An arginine on a strand of the target, a phage protein, marks this site: in the starting antibody Fv, aspartates from both the heavy and light chains form salt bridges with it. Nothing here comes from experiment; the structures and the effects on binding are all computed.

Target: MKVQYKVVRPFIDKHTRKRYKVGDIYECSLERFKSLFFKDNAYNEQYIVLDVLNNAKKAELLEVAKEHSIDVSEDNTKAEILKALEG

Starting design: VH: QVQLQESGPGLVKPSQTLSLTCSFSGFSLSNEDISVGWIRQPSGKGLEWLAYINYDDKKYYNPSLKSRLTISKDTSKNQVSLKITSVTAADTAVYFCARDGLPGIDYWGQGTLVTVSS VL: DIQMTQSTSSLSASVGDRVTITCRASQRIDGFVAWYQQKPGKAVKLLIYYTSYLASGVPSRFSGSGSGTDYTLTISSLQQEDFATYFCQQDSTDLVTFGQGTKLEIK

Predicted structure:
């Protein structure tokens, strides 16, 4: 399953000086993802979320969650998993 | 708690090199979300950006001053330094160290006055 | 270079008033505009970034808006502690530039 990261809070990336607006696609390492998604950054803010397709199957969403260290399981509904992926 | 403090010479003679040091705490320049840099304010005037330095040692200079500016860092000491060569009276200002983060310039030092006078 | 112009150098207003401070860019920019508050003897404080996003810890009476060349900072109900100079700033290019400042005097 192909996933992208979507910007939900605007920022200027200090590494590249690229300017990111809400709705832009952001590409980064998994370590960078964790910082900007889990609010583990100097600003305690979420800047990106996963941008997954609504028609993705639950099994695909669980695999994406595992790859991104997001705490969900088969006991969760698809809606709960989608909410966890989007913060 | 994030803090930045400027240290400078107070008085510099024309044609000399102005050296400034920023010492900061509560964050590290190893953080890829953060640049540290310098902004100045001449008396009764607006703010002028001078330079930023990133965690990966990338440097950004105000183009109008670039030939006279050198920014550097010491990550282990939590310090950023600025040199301005060939100073004139136009370089008299309060000099601020500042943290430029993802939202913008979110922490500033109190500033240090530098006067260029013979 | 993008010049940021604050055409008003000082404003007088009373506690409780709605105050609007304006900033004009010399050409269209994409909204990476911030607002700062400067008080004597205190560190400069970030209020607003990306036109309308409130910085952490900033009271909700502060708001920002704008697009293209025209940007505003609004204080919806002026408080005594809001006496300060306010600067706009753009970071839409490789050069960071600031407005000249607007001094807000409470009367």
């Amino acid at each position: 399953m192909k996933v992208q990261y979507k910007v939900v809070r605007p920022f200027i990336d200090k590494h590249t000086r690229k300017r990111y607006k809400v709705g832009d696609i952001y590409e980064c390492s998994l370590e960078r993802f964790k910082s900007l998604f889990f609010k583990d950054n100097a600003y305690n803010e979420q800047y990106i979320v996963l941008d997954v397709l609504n028609n993705a199957k639950k099994a695909e969403l669980l695999e994406v969650a595992k790859e991104h260290s997001i705490d969900v399981s088969e006991d969760n509904t698809k809606a709960e998993i989608l909410k966890a992926l989007e913060g | 708690q994030v803090q930045l403090q400027e240290s400078g010479p107070g008085l510099v003679k024309p044609s000399q090199t102005l050296s400034l040091t920023c010492s900061f705490s509560g964050f590290s320049l190893s953080n890829e979300d953060i640049s540290v840099g310098w902004i100045r304010q001449p008396s009764g005037k607006g703010l002028e950006w001078l330079a930023y330095i990133n965690y990966d040692d990338k440097k950004y200079y105000n183009p109008s001053l670039k030939s006279r500016l050198t920014i550097s860092k010491d990550t282990s000491k939590n310090q950023v330094s600025l040199k301005i060569t060939s100073v004139t009276a136009a370089d008299t200002a309060v000099y601020f160290c500042a943290r430029d983060g993802l939202p913008g310039i979110d922490y500033w030092g109190q500033g240090t006055l530098v006067t260029v006078s013979s | 270079d993008i010049q940021m112009t604050q055409s008003t150098s000082s404003l007088s207003a009373s506690v409780g008033d709605r105050v609007t401070i304006t900033c004009r860019a010399s050409q269209r920019i994409d909204g990476f505009v911030a607002w700062y508050q400067q008080k004597p003897g205190k560190a400069v404080k970030l209020l607003i970034y990306y036109t309308s996003y409130l910085a952490s810890g900033v009271p909700s009476r502060f708001s920002g808006s704008g697009s293209g060349t025209d940007y505003t900072l609004t204080i919806s109900s002026l408080q005594q502690e809001d006496f300060a100079t306010y600067f706009c700033q753009q970071d839409s290019t490789d050069l960071v530039t600031f407005g000249q400042g607007t001094k807000l005097e409470i009367k």

Numbering is sequential along each chain. Binder residues are labelled heavy or light, and all others belong to the target.

That arginine is R17. Heavy D100 pairs with it and K14, light D91 with it and R19. Heavy E32 and heavy D33 pair with R32 on a helix, while heavy L102 rests against the aromatic F11, Y43 and Y47.

Trial 1 is light F32I in CDR-L1, which keeps predicted affinity near the starting baseline. The phenylalanine lies against I12, R19 and K21, whereas isoleucine reaches only R19. New hydrogen bonds from CDR-H3 to I12 and Y43 may compensate. The starting design stays.

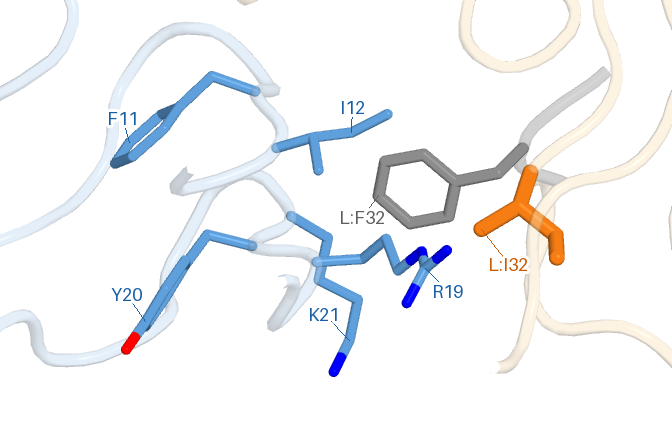
Light F32I, with the old side chain gray, the new one orange, and target residues including I12, R19 and K21 blue. These views use one predicted model apiece and draw its polar contacts as dashes; the text goes by what most predictions agree on, which may be fewer bonds.

Trial 2, heavy D106K in CDR-H3, gives a predicted poorer binder than the start. The aspartate only grazes Y43, and lysine finds no lasting contact. Reversing a charge near so basic a site may be the cost, and the aspartate is kept.

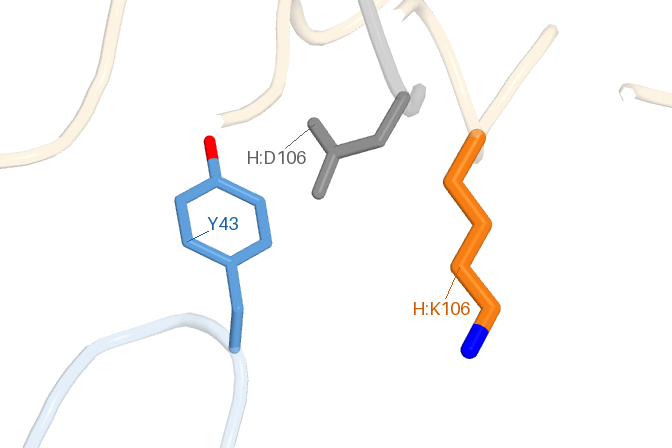
Heavy D106K beside target Y43.

Trial 3 makes heavy Y60W in CDR-H2, and computed affinity increases. Tyrosine lies against R17; tryptophan keeps that contact and extends to H15, suggesting that the broader ring covers this surface better. Heavy L102 also gains contact with K14. This becomes the best design so far.

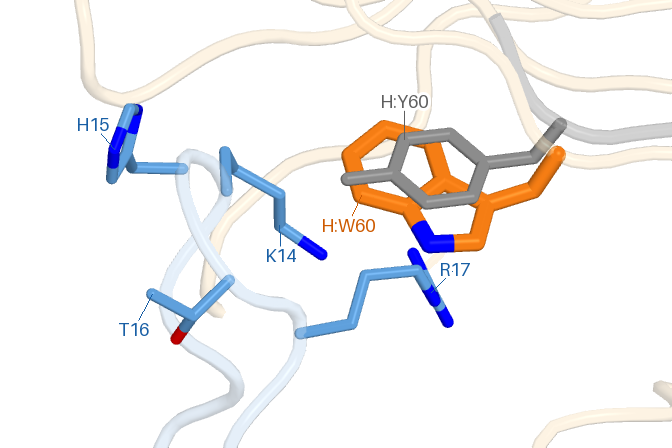
Heavy Y60W with target K14, H15, T16 and R17.

With heavy P103F in CDR-H3, trial 4 is expected to bind about as tightly as the best design so far. Proline and phenylalanine both sit against Y43, so the larger ring finds no new partner. Nearby, heavy D33 trades Y43 for A42. Proline stays.

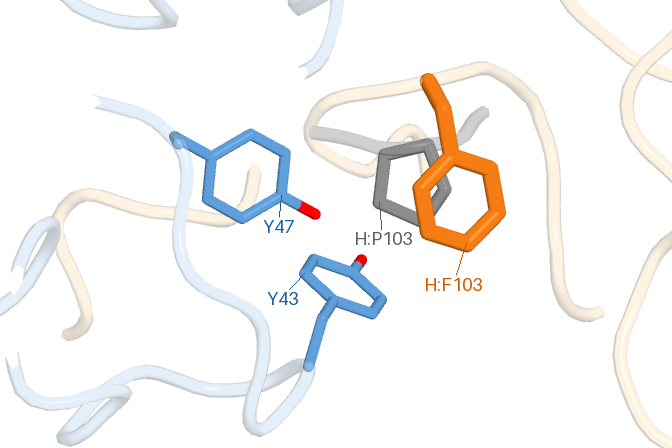
Heavy P103F near target Y43 and Y47.

For trial 5, carrying heavy I34F in CDR-H1, modelled association is favored over the best design so far. Isoleucine merely brushes K14, A42 and Y43, while phenylalanine settles against A42 and Y43, probably filling space beside that loop. Heavy L102 also gains a backbone hydrogen bond with I12. The replacement is carried forward.

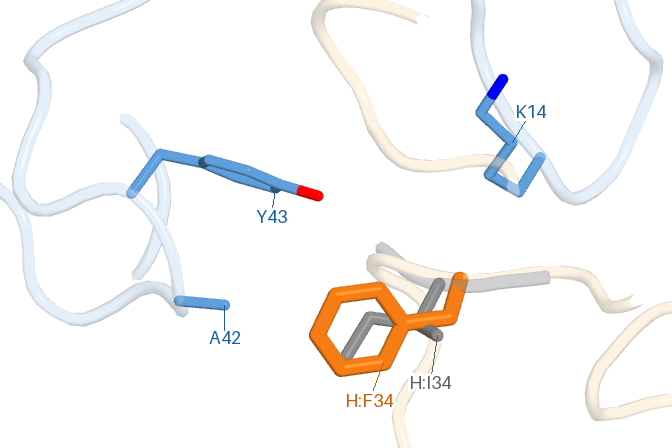
Heavy I34F with target K14, A42 and Y43.

Trial 6, light T93R in CDR-L3, is predicted to come out level with the best design so far. A backbone hydrogen bond to R19 gives way to contact with R17, apparently an even exchange despite the like charges. Threonine remains.

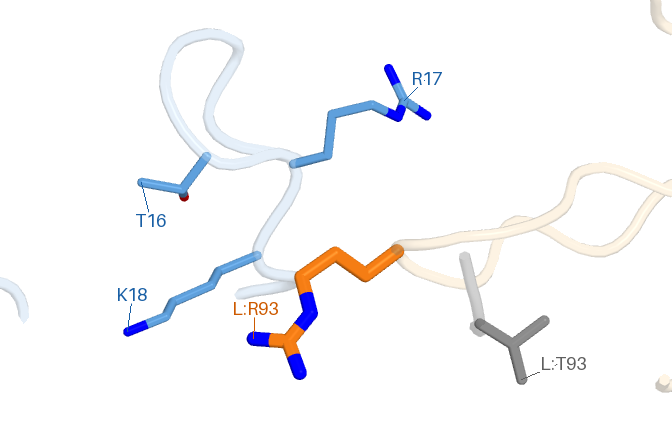
Light T93R near target T16, R17 and K18, with the old binder laid onto the new pose.

In trial 7, heavy R99Y in CDR-H3 sharply lowers predicted affinity against the best design so far. Neither side chain makes much contact with the target. However, heavy F34 loses its hold on A42 and Y43, and heavy D100 no longer nestles against K14. The arginine, which is retained, may help position its neighbors.

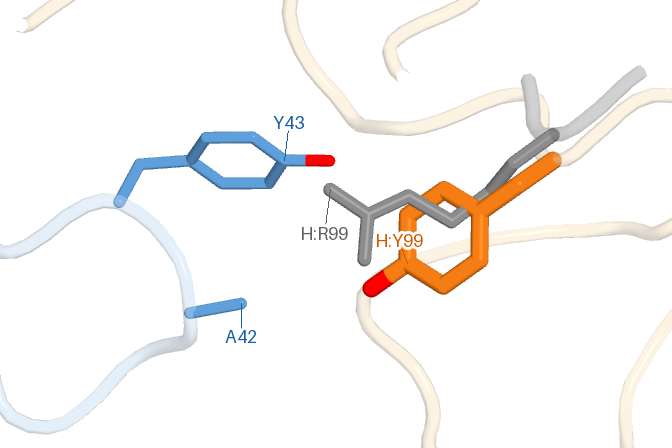
Heavy R99Y near target A42 and Y43.

Trial 8, heavy S35E/D106M in CDR-H1 and CDR-H3, is predicted to be a poorer binder than the best design so far. Glutamate forms salt bridges with K14 and R17, which serine scarcely reaches. But heavy D106 by now lies against Y43 and hydrogen-bonds to it, and methionine only skims that ring. This loss may outweigh the new bridges, or burying the glutamate may itself be costly. The trial cannot separate the replacements, and neither is kept.

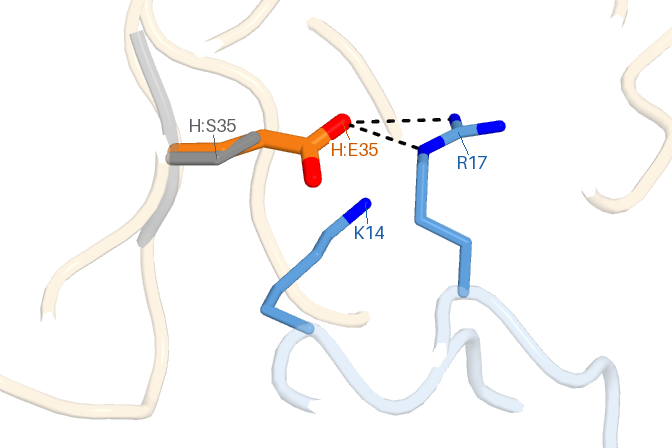
Heavy S35E with target K14 and R17.

Trial 9 combines heavy G101A/light Y50L, in CDR-H3 and CDR-L2, and computed affinity decreases greatly. Alanine keeps the backbone hydrogen bond to K14 and meets Y43, but heavy F34 loses Y43, which suggests crowding. Leucine keeps the tyrosine's contact with P10 and gives up K21. Either replacement could be responsible, and both are dropped.

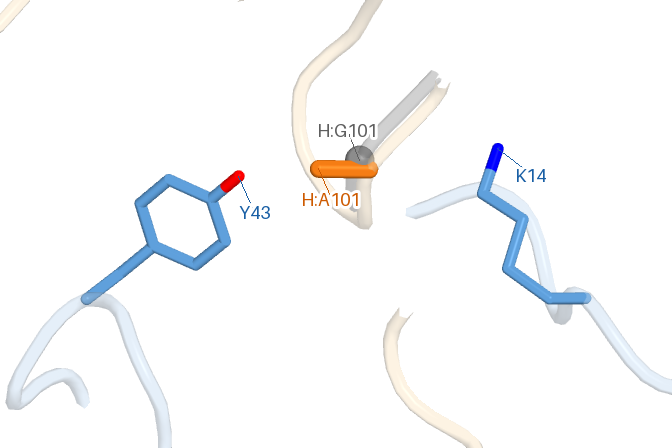
Heavy G101A with target K14 and Y43.

With heavy L102I in CDR-H3, trial 10 is expected to bind about as tightly as the best design so far. Both isomers contact F11, Y43 and Y47 and share the backbone hydrogen bond with I12. Isoleucine also leans on I12 and K14 without evident benefit, so leucine stays.

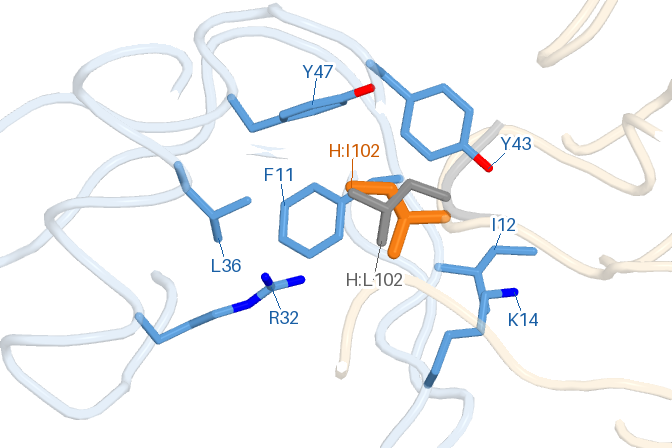
Heavy L102I among target F11, I12, K14, Y43 and Y47.

For trial 11, carrying heavy P103I/light L95P in CDR-H3 and CDR-L3, modelled association is favored over the best design so far. Isoleucine rests on Y43 as proline does, and light position 95 has no stable target contact either way. Its neighbor, light D94, gains a salt bridge with R17. The new proline may shape the loop to present that aspartate, though neither replacement is tested alone. Both are carried forward.

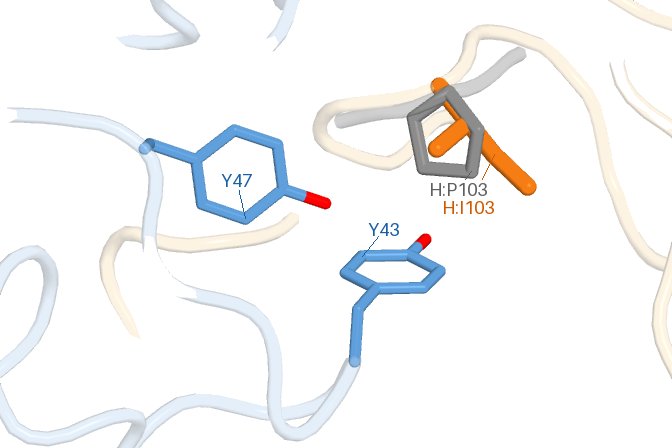
Heavy P103I near target Y43 and Y47.

Trial 12, heavy Y52R in CDR-H2, is predicted to come out behind the best design so far. Both side chains lie against R17, but arginine brings positive charge close to R17 and R19, so repulsion is a likely cause. Heavy W60 also loses H15. Tyrosine is kept.

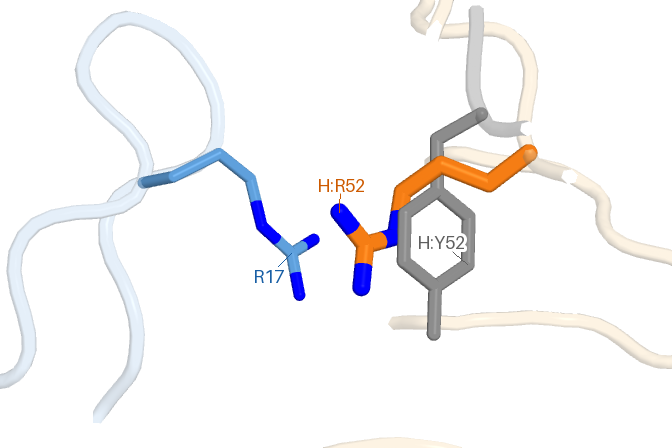
Heavy Y52R beside target R17.

In trial 13, heavy D33N in CDR-H1 lowers predicted affinity relative to the best design so far. Aspartate forms a salt bridge with R32, touches A42 and hydrogen-bonds to its backbone. Asparagine instead offers hydrogen bonds to R32 and the target's S35. Since the side chains are similar in size, the charge probably matters, and aspartate stays.

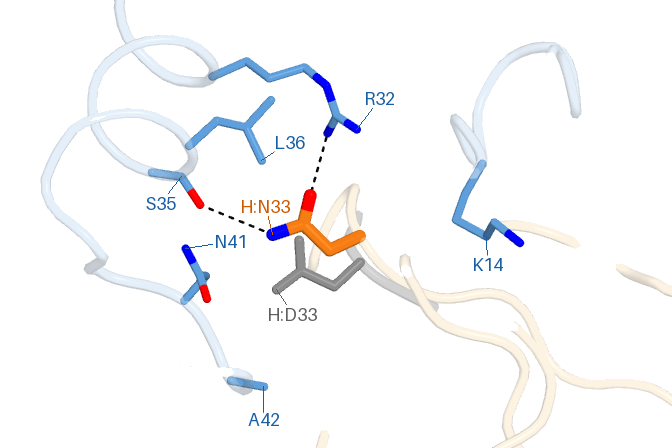
Heavy D33N with target R32, S35 and A42.

Trial 14, light T93E in CDR-L3, is predicted to be on par with the best design so far. Glutamate, like threonine here, hardly reaches R19 and forms no salt bridge. Opposite charge nearby seems insufficient by itself, and the replacement is not kept.

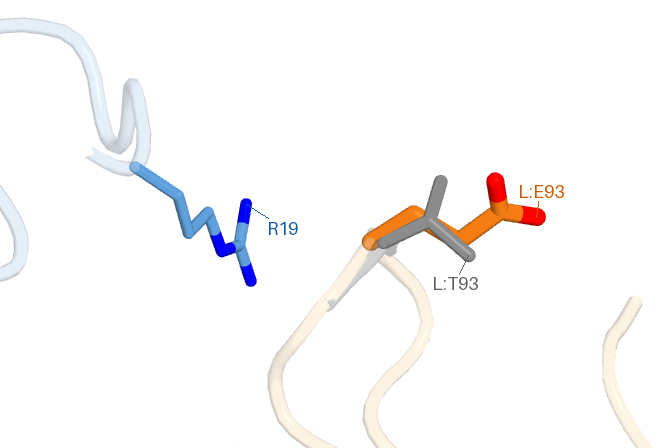
Light T93E near target R19.

Trial 15 makes heavy E32W in CDR-H1, and computed affinity roughly matches the best design so far. Tryptophan gives up the salt bridge with R32 but lies across the target's E31 and R32, so added surface may offset the lost pairing. Glutamate remains.

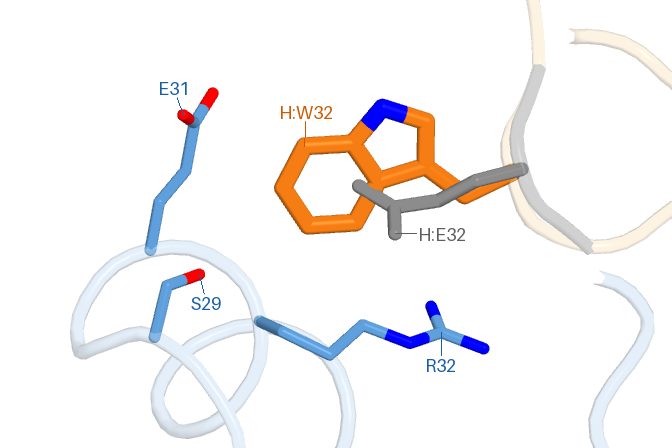
Heavy E32W with target S29, E31 and R32.

The best design overall is that of trial 11, carrying heavy I34F/Y60W/P103I and light L95P. It is predicted to bind far better than the start, and its interface is modelled with confidence.

Final design: VH: QVQLQESGPGLVKPSQTLSLTCSFSGFSLSNEDFSVGWIRQPSGKGLEWLAYINYDDKKWYNPSLKSRLTISKDTSKNQVSLKITSVTAADTAVYFCARDGLIGIDYWGQGTLVTVSS VL: DIQMTQSTSSLSASVGDRVTITCRASQRIDGFVAWYQQKPGKAVKLLIYYTSYLASGVPSRFSGSGSGTDYTLTISSLQQEDFATYFCQQDSTDPVTFGQGTKLEIK

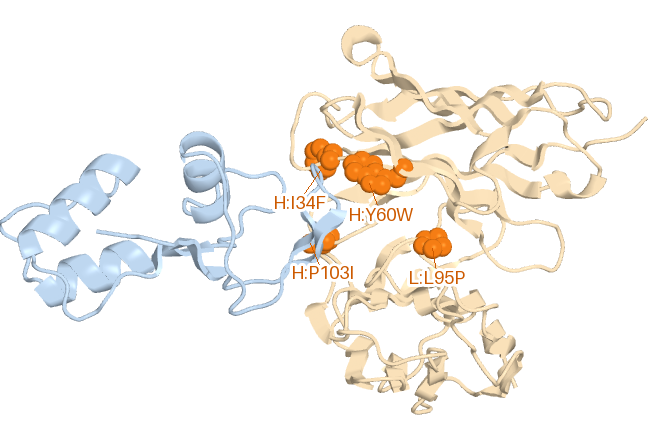
The whole final complex, target pale blue and binder pale orange, with side chains that differ from the start as orange spheres.

Against this target, the predictions favor acids placed to pair with its basic residues: heavy D100 with K14 and R17, light D91 and light D94 with R17 and R19, and heavy D33 with R32. They favor large aromatics at heavy 34, against A42 and Y43, and at heavy 60, across H15 to R17. Leucine or isoleucine suits heavy 102 among the target's aromatic rings, and heavy I103 with light P95 is favored as a pair. Heavy 32, light 32 and light 93 tolerate the replacements tried.

The predictions disfavor positive charge at heavy 52 or heavy 106, neutralizing heavy D33, and tyrosine in place of heavy R99. They also argue for keeping heavy S35, heavy G101 and light Y50, though that evidence comes only from paired replacements. An added contact or salt bridge is no guarantee of a predicted gain, particularly when the fit around Y43 is disturbed.